The starting design is a nanobody (VHH) directed at a rhodanese domain-containing protein from Saccharomycetales. All structures and outcomes here are computed, with no affinity measurement behind them.

Target sequence: MPTVADIKYLEPTTLRNWLRQGCSATGSKFLVVDVRDFDYVGGHIKNGRNLPANTLTKELPKLAEDVLDKDYKDVVFHCALSQQRGPTAAMSFLRYLNKTETEIKGLTVWILRGGFTKWQELYGEDDSATEGYDKRIWEFQ

Starting design: QLQLVESGGGLVQAGGSMRLSCAASRNIRKLLIGWHRQAPGKQRELVAKIIGDIIDYADSVKGRFTISRDNTKNTVYLQMNSLKVEDTAVYYCAARLLRPDNEYWGQGTQVTVSS

In silico complex, binder last:
Amino acid sequence: MPTVADIKYLEPTTLRNWLRQGCSATGSKFLVVDVRDFDYVGGHIKNGRNLPANTLTKELPKLAEDVLDKDYKDVVFHCALSQQRGPTAAMSFLRYLNKTETEIKGLTVWILRGGFTKWQELYGEDDSATEGYDKRIWEFQ
Amino acid sequence: QLQLVESGGGLVQAGGSMRLSCAASRNIRKLLIGWHRQAPGKQRELVAKIIGDIIDYADSVKGRFTISRDNTKNTVYLQMNSLKVEDTAVYYCAARLLRPDNEYWGQGTQVTVSS
């Protein structure tokens, strides 16, 4: 069972390649979990799921069930910058799996480096990578 | 550091109006600012948010509440019209910087809507 110490960082360029090819580097399904809350604005990563950080603890059982049932082997967490809420979410997910003794063989938990802020700088205007992009939000930043 | 101070809360009759203010200790031009509320025994919920030209409201307050800001006064407002008893809550102003990813909260102001 992976531990919090096994959490890895994922570069935006690598995740972009996963989106392009439809699978992770190991050929497995991957899930992107965006934990932004009221700052969930200005776009999001294509096919990502928004689970706001303030509700995540309540949603962990359903998330774990979905990861098992749909055979996701790579789960990528991020927030706006991936400096606090994203890493905390990744740790909470793994702690939940360990506490409930839920084994997901081959699972890797990732934190997307730079969060959505870095992602939109690189791929915001790419419709195949980003949904709902509004560059006006980011031009104020 | 950023400090937020809410004001304008109090007691109001159902159907009435009230305006909340959130005064910031520094420039708010590039901040994402939101009003949240927490009723007794319930989870805190977002009521309205503003960043740049983008404004968004919770379904429960659409058409009744209006968020606005005055950048020259570093103040964000929540105009609450057609108030209902279920709007009774502590209302909090929050601001978030996207870079760095910092979040700031006010102390809250009580709004009580009587029937």

Residues are numbered sequentially along each chain, not by an antibody scheme. The binder gathers around target loop residue F38, using L32 in CDR1, K49 in CDR2, A94 and R96 in CDR3, and framework residues H36 and L46. Binder I51 and I54 rest on target I137, and binder L98 meets target W138 and Q141. Salt bridges join binder R96 to target D37 and D39, binder R99 to target E121, and binder D101 to target R85. Each step alters the working design, the best found up to that point.

## Step 1: K30Y/R99S

Binder K30 makes a backbone hydrogen bond to target Q141, while binder R99 touches target T117 and pairs with E121. The variant is a poorer predicted binder and is dropped. It has no reliable pose; losing the salt bridge may contribute, but the changes are not separated.

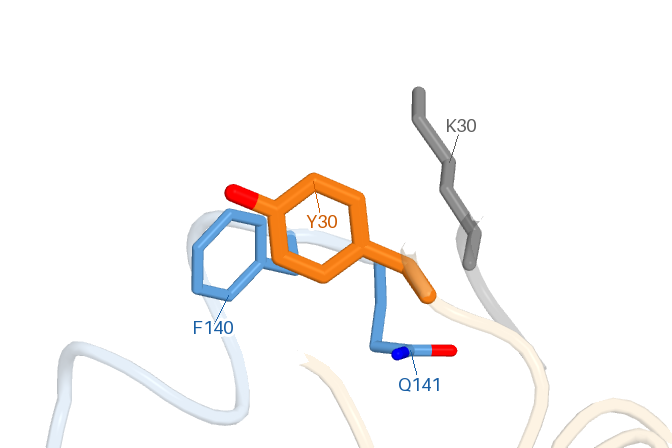
K30Y overlaid on the earlier pose, with the old side chain in gray, the new one in orange, and target F140 and Q141 in blue. Throughout, dashed lines are the polar contacts of just the one model drawn; the text follows the consensus of the predictions, so the two can differ.

## Step 2: K49G

Binder K49 lies against target F38 and V41 and hydrogen-bonds to the F38 backbone. Glycine gives a far poorer predicted binder, so lysine stays. The variant cannot be placed with confidence, probably because glycine supplies neither the aliphatic stem for packing nor the amine for bonding.

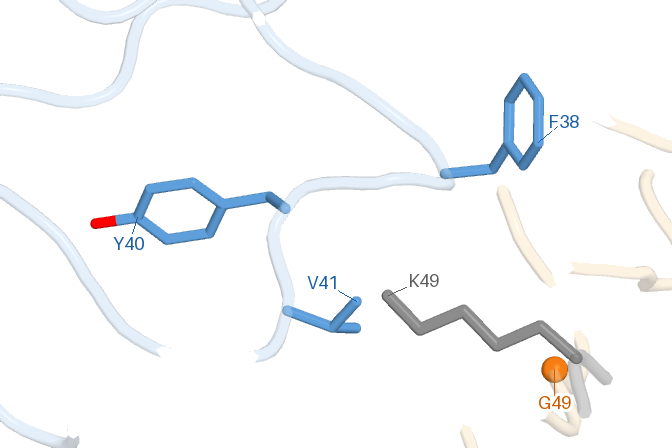
K49G beside target F38, Y40 and V41.

## Step 3: I33V/G52L

Binder I33 only grazes target F38, as binder G52 does target F140. The result is a better predicted binder and becomes the working design. V33 remains marginal, whereas L52 packs against target R136 and I137. This added nonpolar contact is the likelier source of the gain, which comes despite binder R96 losing its salt bridge to target D37.

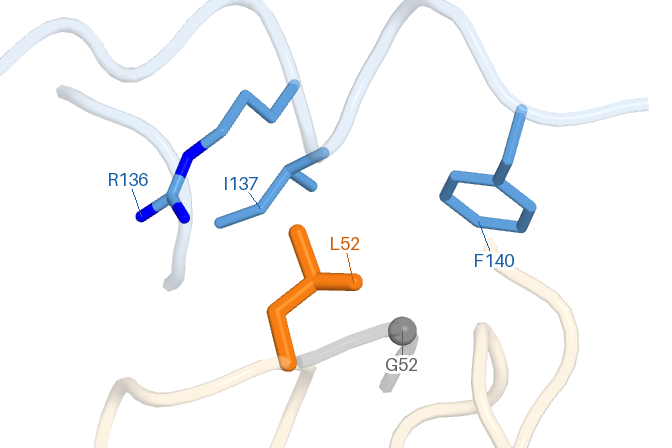
G52L with target R136, I137 and F140.

## Step 4: V33D/L52I/E103D

In the binder, V33 brushes target F38, L52 covers target R136 and I137, and E103 lies near the like-charged target D37. This combination is a far poorer predicted binder and is discarded. No dependable pose emerges. A charge at hydrophobic position 33 might disturb the fold, though either other change could share the blame.

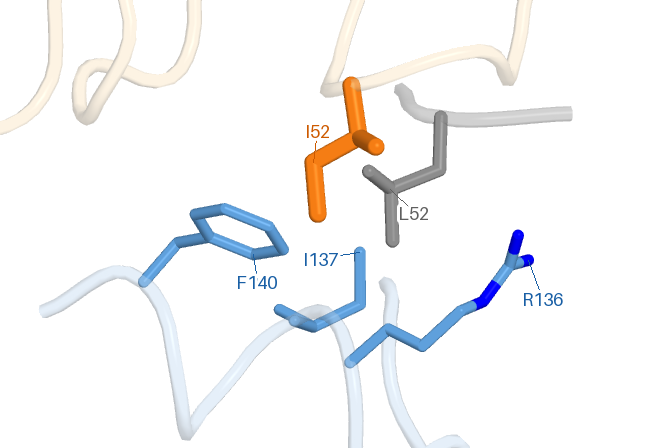
L52I with target R136, I137 and F140.

## Step 5: D53E

Binder D53 in CDR2 forms a salt bridge with target R136. Lengthening it leaves predicted binding about the same, and D53 is retained. E53 hardly reaches the arginine, which suggests that the bridge contributes little.

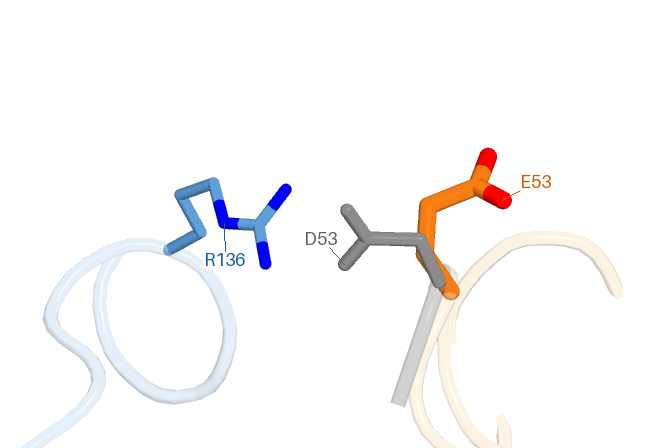
D53E next to target R136.

## Step 6: V33W

Binder V33 makes only glancing contact with target F38. Tryptophan yields a comparable predicted binder and is not adopted. Even this large ring scarcely touches F38, so the side chain probably points away from the interface.

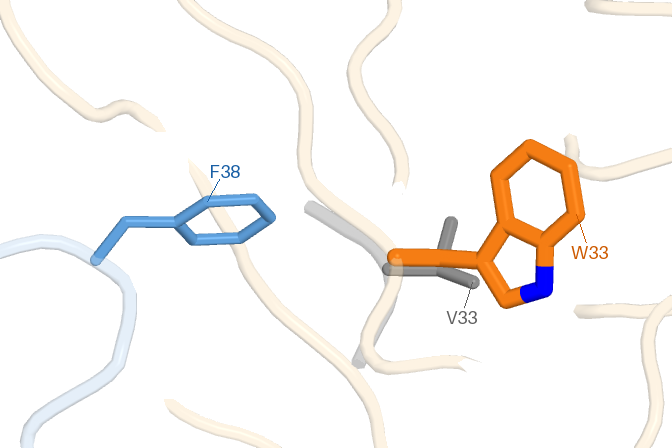
V33W near target F38.

## Step 7: G34I/R96H

Binder G34 in CDR1 skims target F38; binder R96 packs against target F38 and D39, pairs with D39, and sits near positive R85. The variant is a poorer predicted binder and is set aside. I34 and H96 both contact F38, but the salt bridge disappears, and binder H36, K49 and A94 no longer pack against the ring. Crowding by isoleucine, loss of the positive charge, or both may be responsible.

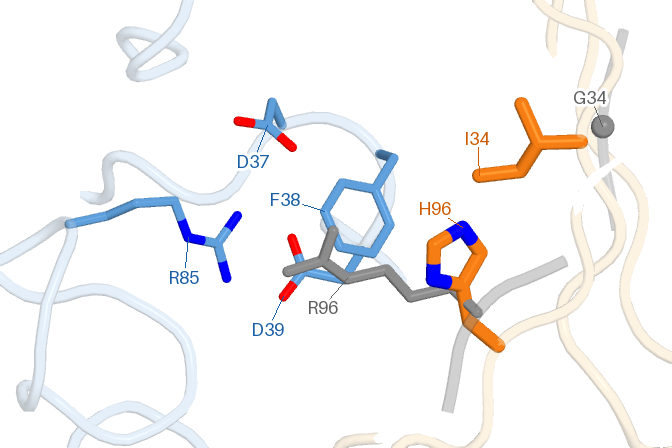
G34I/R96H among target D37, F38, D39 and R85.

## Step 8: R96K

Binder R96, still against target F38 and D39, now changes alone. Lysine makes a better predicted binder and is carried forward. It keeps the same contacts, including the D39 salt bridge and the proximity to target R85, while binder R99 gains packing on target W138. The slimmer cation may let CDR3 settle more closely, but its own contacts do not explain the gain.

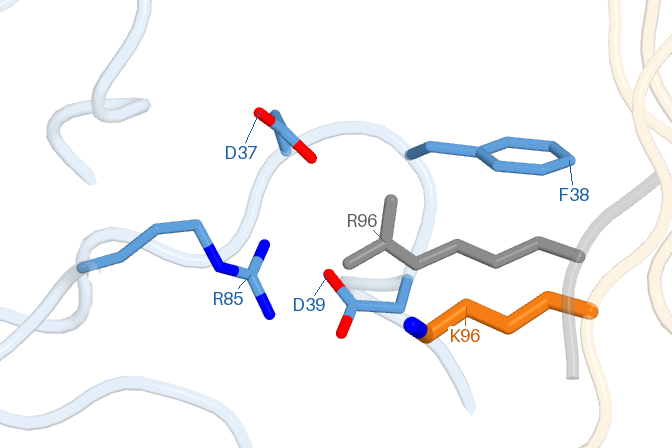
R96K among target D37, F38, D39 and R85.

## Step 9: I54V/L98M

Binder I54 lightly touches target D134, R136 and I137. Binder L98 packs against target V41, W138 and Q141, with a backbone hydrogen bond to Q141. Predicted binding is essentially unchanged, and neither change is kept. V54 grazes only D134, M98 trades Q141 for target D39, and binder R99 leaves target T117. Another flexible nonpolar residue seems acceptable at 98.

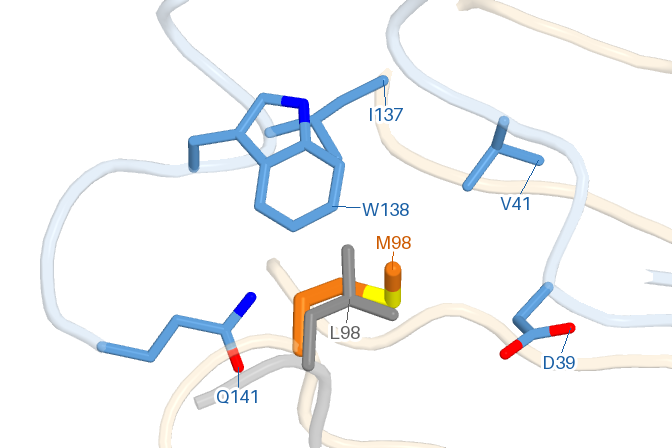
L98M with target D39, V41, I137, W138 and Q141.

## Step 10: K49G/L97V

Binder K49 now bonds to the backbone of target F38 and Y40 while resting on F38 and V41; binder L97 in CDR3 just reaches target Q141. The pair gives a far poorer predicted binder and is rejected. There is no trustworthy pose, and step 2 suggests that removing the lysine is enough to account for this.

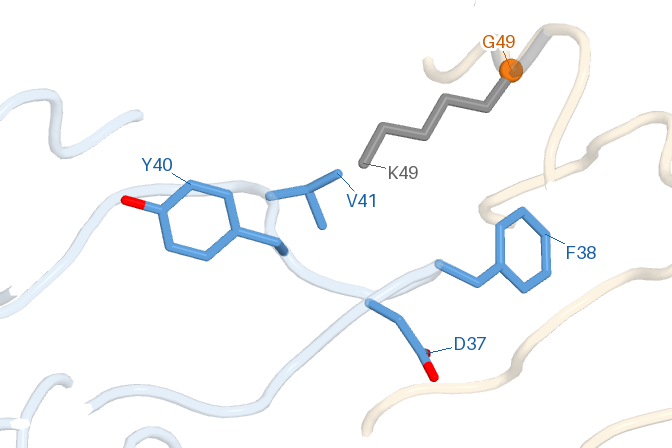
K49G overlaid on the earlier pose, with target D37, F38, Y40 and V41.

## Step 11: R29E/D53G

Binder R29 in CDR1 has no stable target contact, and binder D53 pairs with target R136. The variant is a similar predicted binder, so the working design stands. Neither new residue engages the target steadily, again implying that the R136 bridge is dispensable.

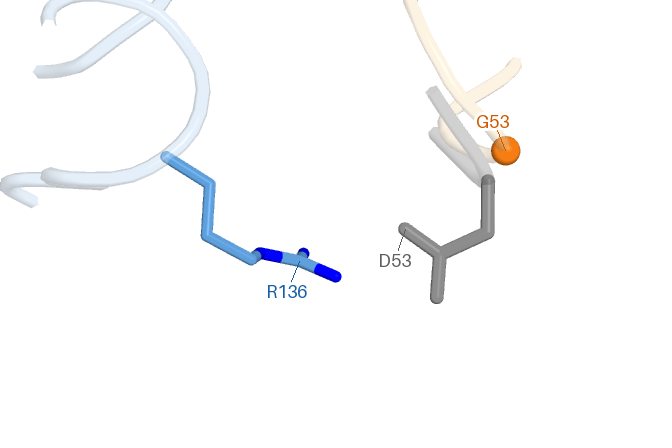
D53G next to target R136.

## Step 12: L52V/D53F/I54V

In binder CDR2, L52 rests on target R136 and I137, D53 pairs with R136, and I54 brushes both along with target D134. Changing all three produces a poorer predicted binder, which is not kept. V52 shifts to target F140, F53 lies on R136, and V54 meets I137. Elsewhere, binder D101 pairs with target R85, binder E103 nears the like-charged target D37, and binder R99 leaves target W138. Earlier tolerance at 53 and 54 points toward the shortened residue 52, although F53 is not tested alone.

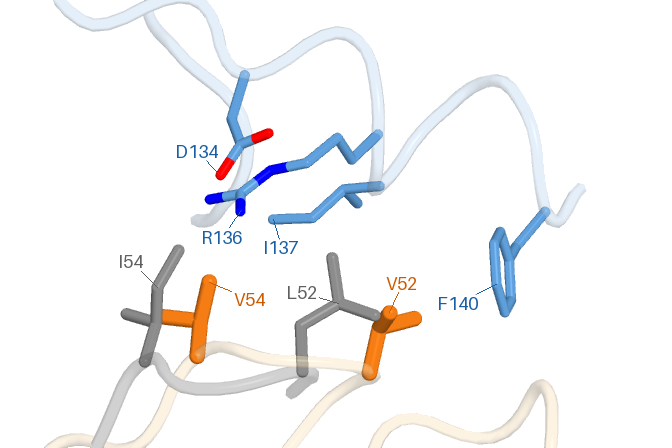
L52V/I54V with target D134, R136, I137 and F140.

## Step 13: K30N/L31Y/I54F

Binder K30 lies on target F140 and makes a backbone hydrogen bond to Q141. Binder L31 has no lasting contact, and I54 only skirts target D134, R136 and I137. This variant is a better predicted binder and becomes the working design. N30 preserves the lysine's contacts, Y31 stays unengaged, and binder F54 and I51 now both pack against target V41. Binder K96 moves away from target R85 and loses packing on D39, binder R99 leaves target T117, and binder D53 approaches the like-charged target D134. Fuller cover of V41 and less repulsion from R85 are plausible reasons, but no single change can be credited.

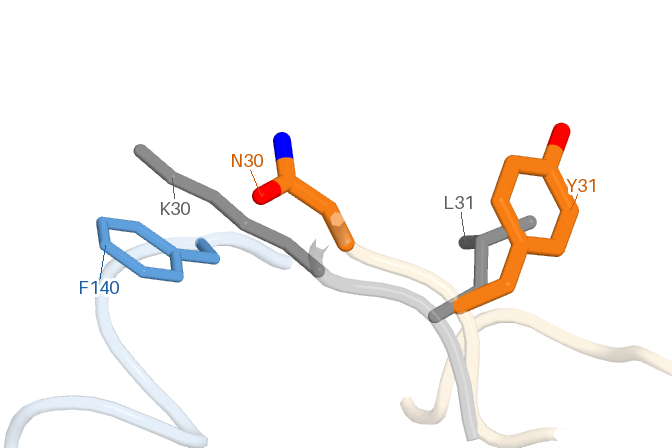
K30N/L31Y near target F140.

## Step 14: G34D/L97R

Binder G34 and L97 make faint contact with target F38 and Q141, respectively. Charging both gives a far poorer predicted binder, and the changes are dropped. With no credible pose the cause is uncertain, though aspartate would likely be unwelcome beside an aromatic ring flanked by target D37 and D39.

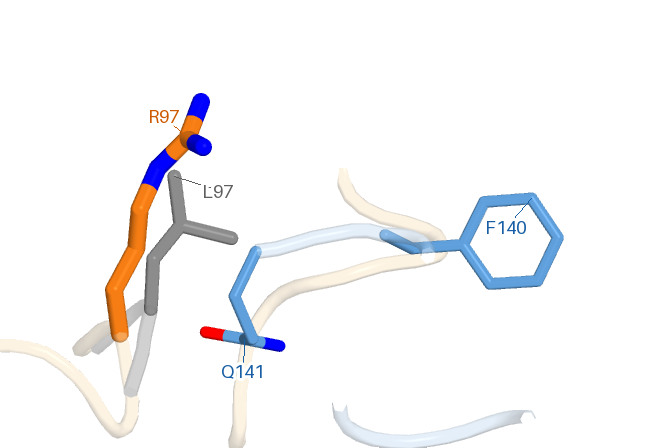
L97R near target F140 and Q141.

## Step 15: L32V

Binder L32 spans target F38 and D39. The valine variant is a poorer predicted binder, so leucine remains. V32 reaches only F38, and binder K49 loses its hydrogen bonds to the target D37 and F38 backbone. Binder K96 and L98 gain packing on D39, but K96 nears target R85 and binder R99 leaves target Q141. Leucine's extra reach appears to keep this loop properly seated.

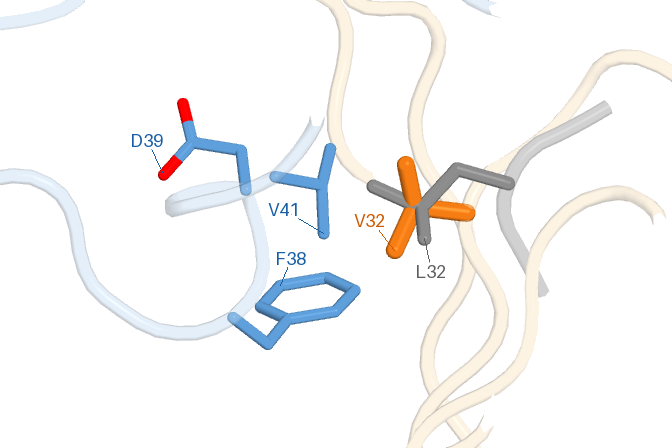
L32V with target F38, D39 and V41.

## Step 16: D101N

Binder D101 in CDR3 rests against target L81. Removing its charge makes little difference to predicted binding, and D101 stays. N101 only brushes L81, so this contact seems peripheral.

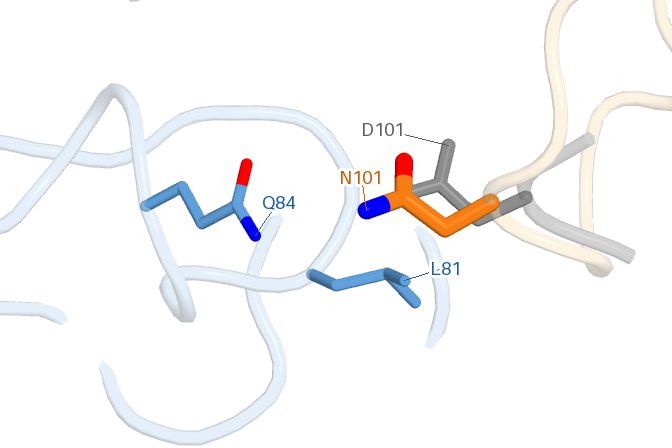
D101N near target L81 and Q84.

## Step 17: N30S/L98K

Binder N30 lies on target F140 and binder L98 on target V41, W138 and Q141; each makes a backbone hydrogen bond to Q141. The variant is a far poorer predicted binder and is discarded. S30 retains only slight contact. K98 keeps W138 and Q141 and adds a bond to the W138 backbone, but loses V41. Binder K96 also nears target R85, and binder R99 leaves Q141. Lost packing at either changed position may outweigh the new bond.

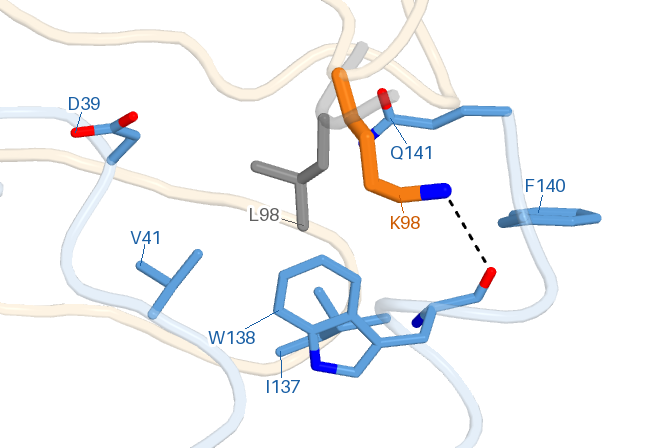
L98K with target D39, V41, I137, W138, F140 and Q141.

## The final design

The best design is that of step 13, carrying K30N/L31Y/I33V/G52L/I54F/R96K. It is a far better predicted binder than the start, and its interface is modelled with confidence.

Final sequence: QLQLVESGGGLVQAGGSMRLSCAASRNIRNYLVGWHRQAPGKQRELVAKIILDFIDYADSVKGRFTISRDNTKNTVYLQMNSLKVEDTAVYYCAAKLLRPDNEYWGQGTQVTVSS

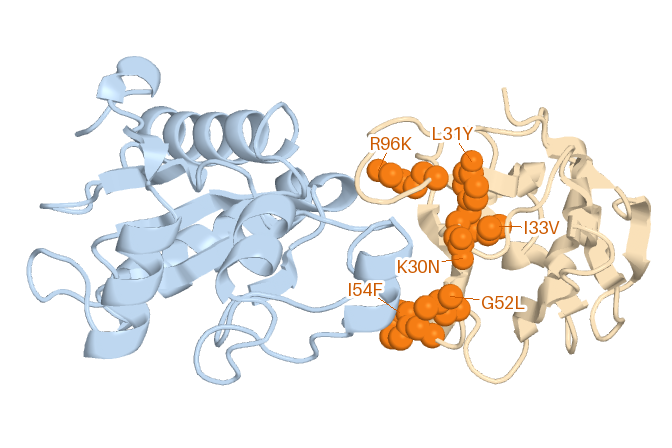
The final complex, with the target in pale blue, the binder in pale orange, and side chains that differ from the start as orange spheres.

## What the target wants

The predictions favor a binder that encloses target F38 and bonds to the loop around it. On the binder, this means lysine at 49 for the backbone hydrogen bonds, leucine rather than valine at 32, and a cation at 96, preferably lysine, to pair with target D39. Binder H36, L46 and A94 complete the pocket but are never varied.

They also favor nonpolar cover of target V41 and the R136 to F140 stretch, supplied by binder I51, L52, F54 and L98, with binder N30 holding target F140 and Q141 and binder R99 pairing with target E121. The evidence here comes from contacts and combined changes and is less certain. Binder positions 29, 53 and 101 tolerate some substitution, and 33 accepts hydrophobic residues of varied size.

The clearest things to avoid are removing the K49 side chain and shortening L32. Bulk or charge at 34, aspartate at 33, beta-branched residues at 52, lysine at 98 and serine at 99 also appear only in poorer predicted binders, though always alongside other changes.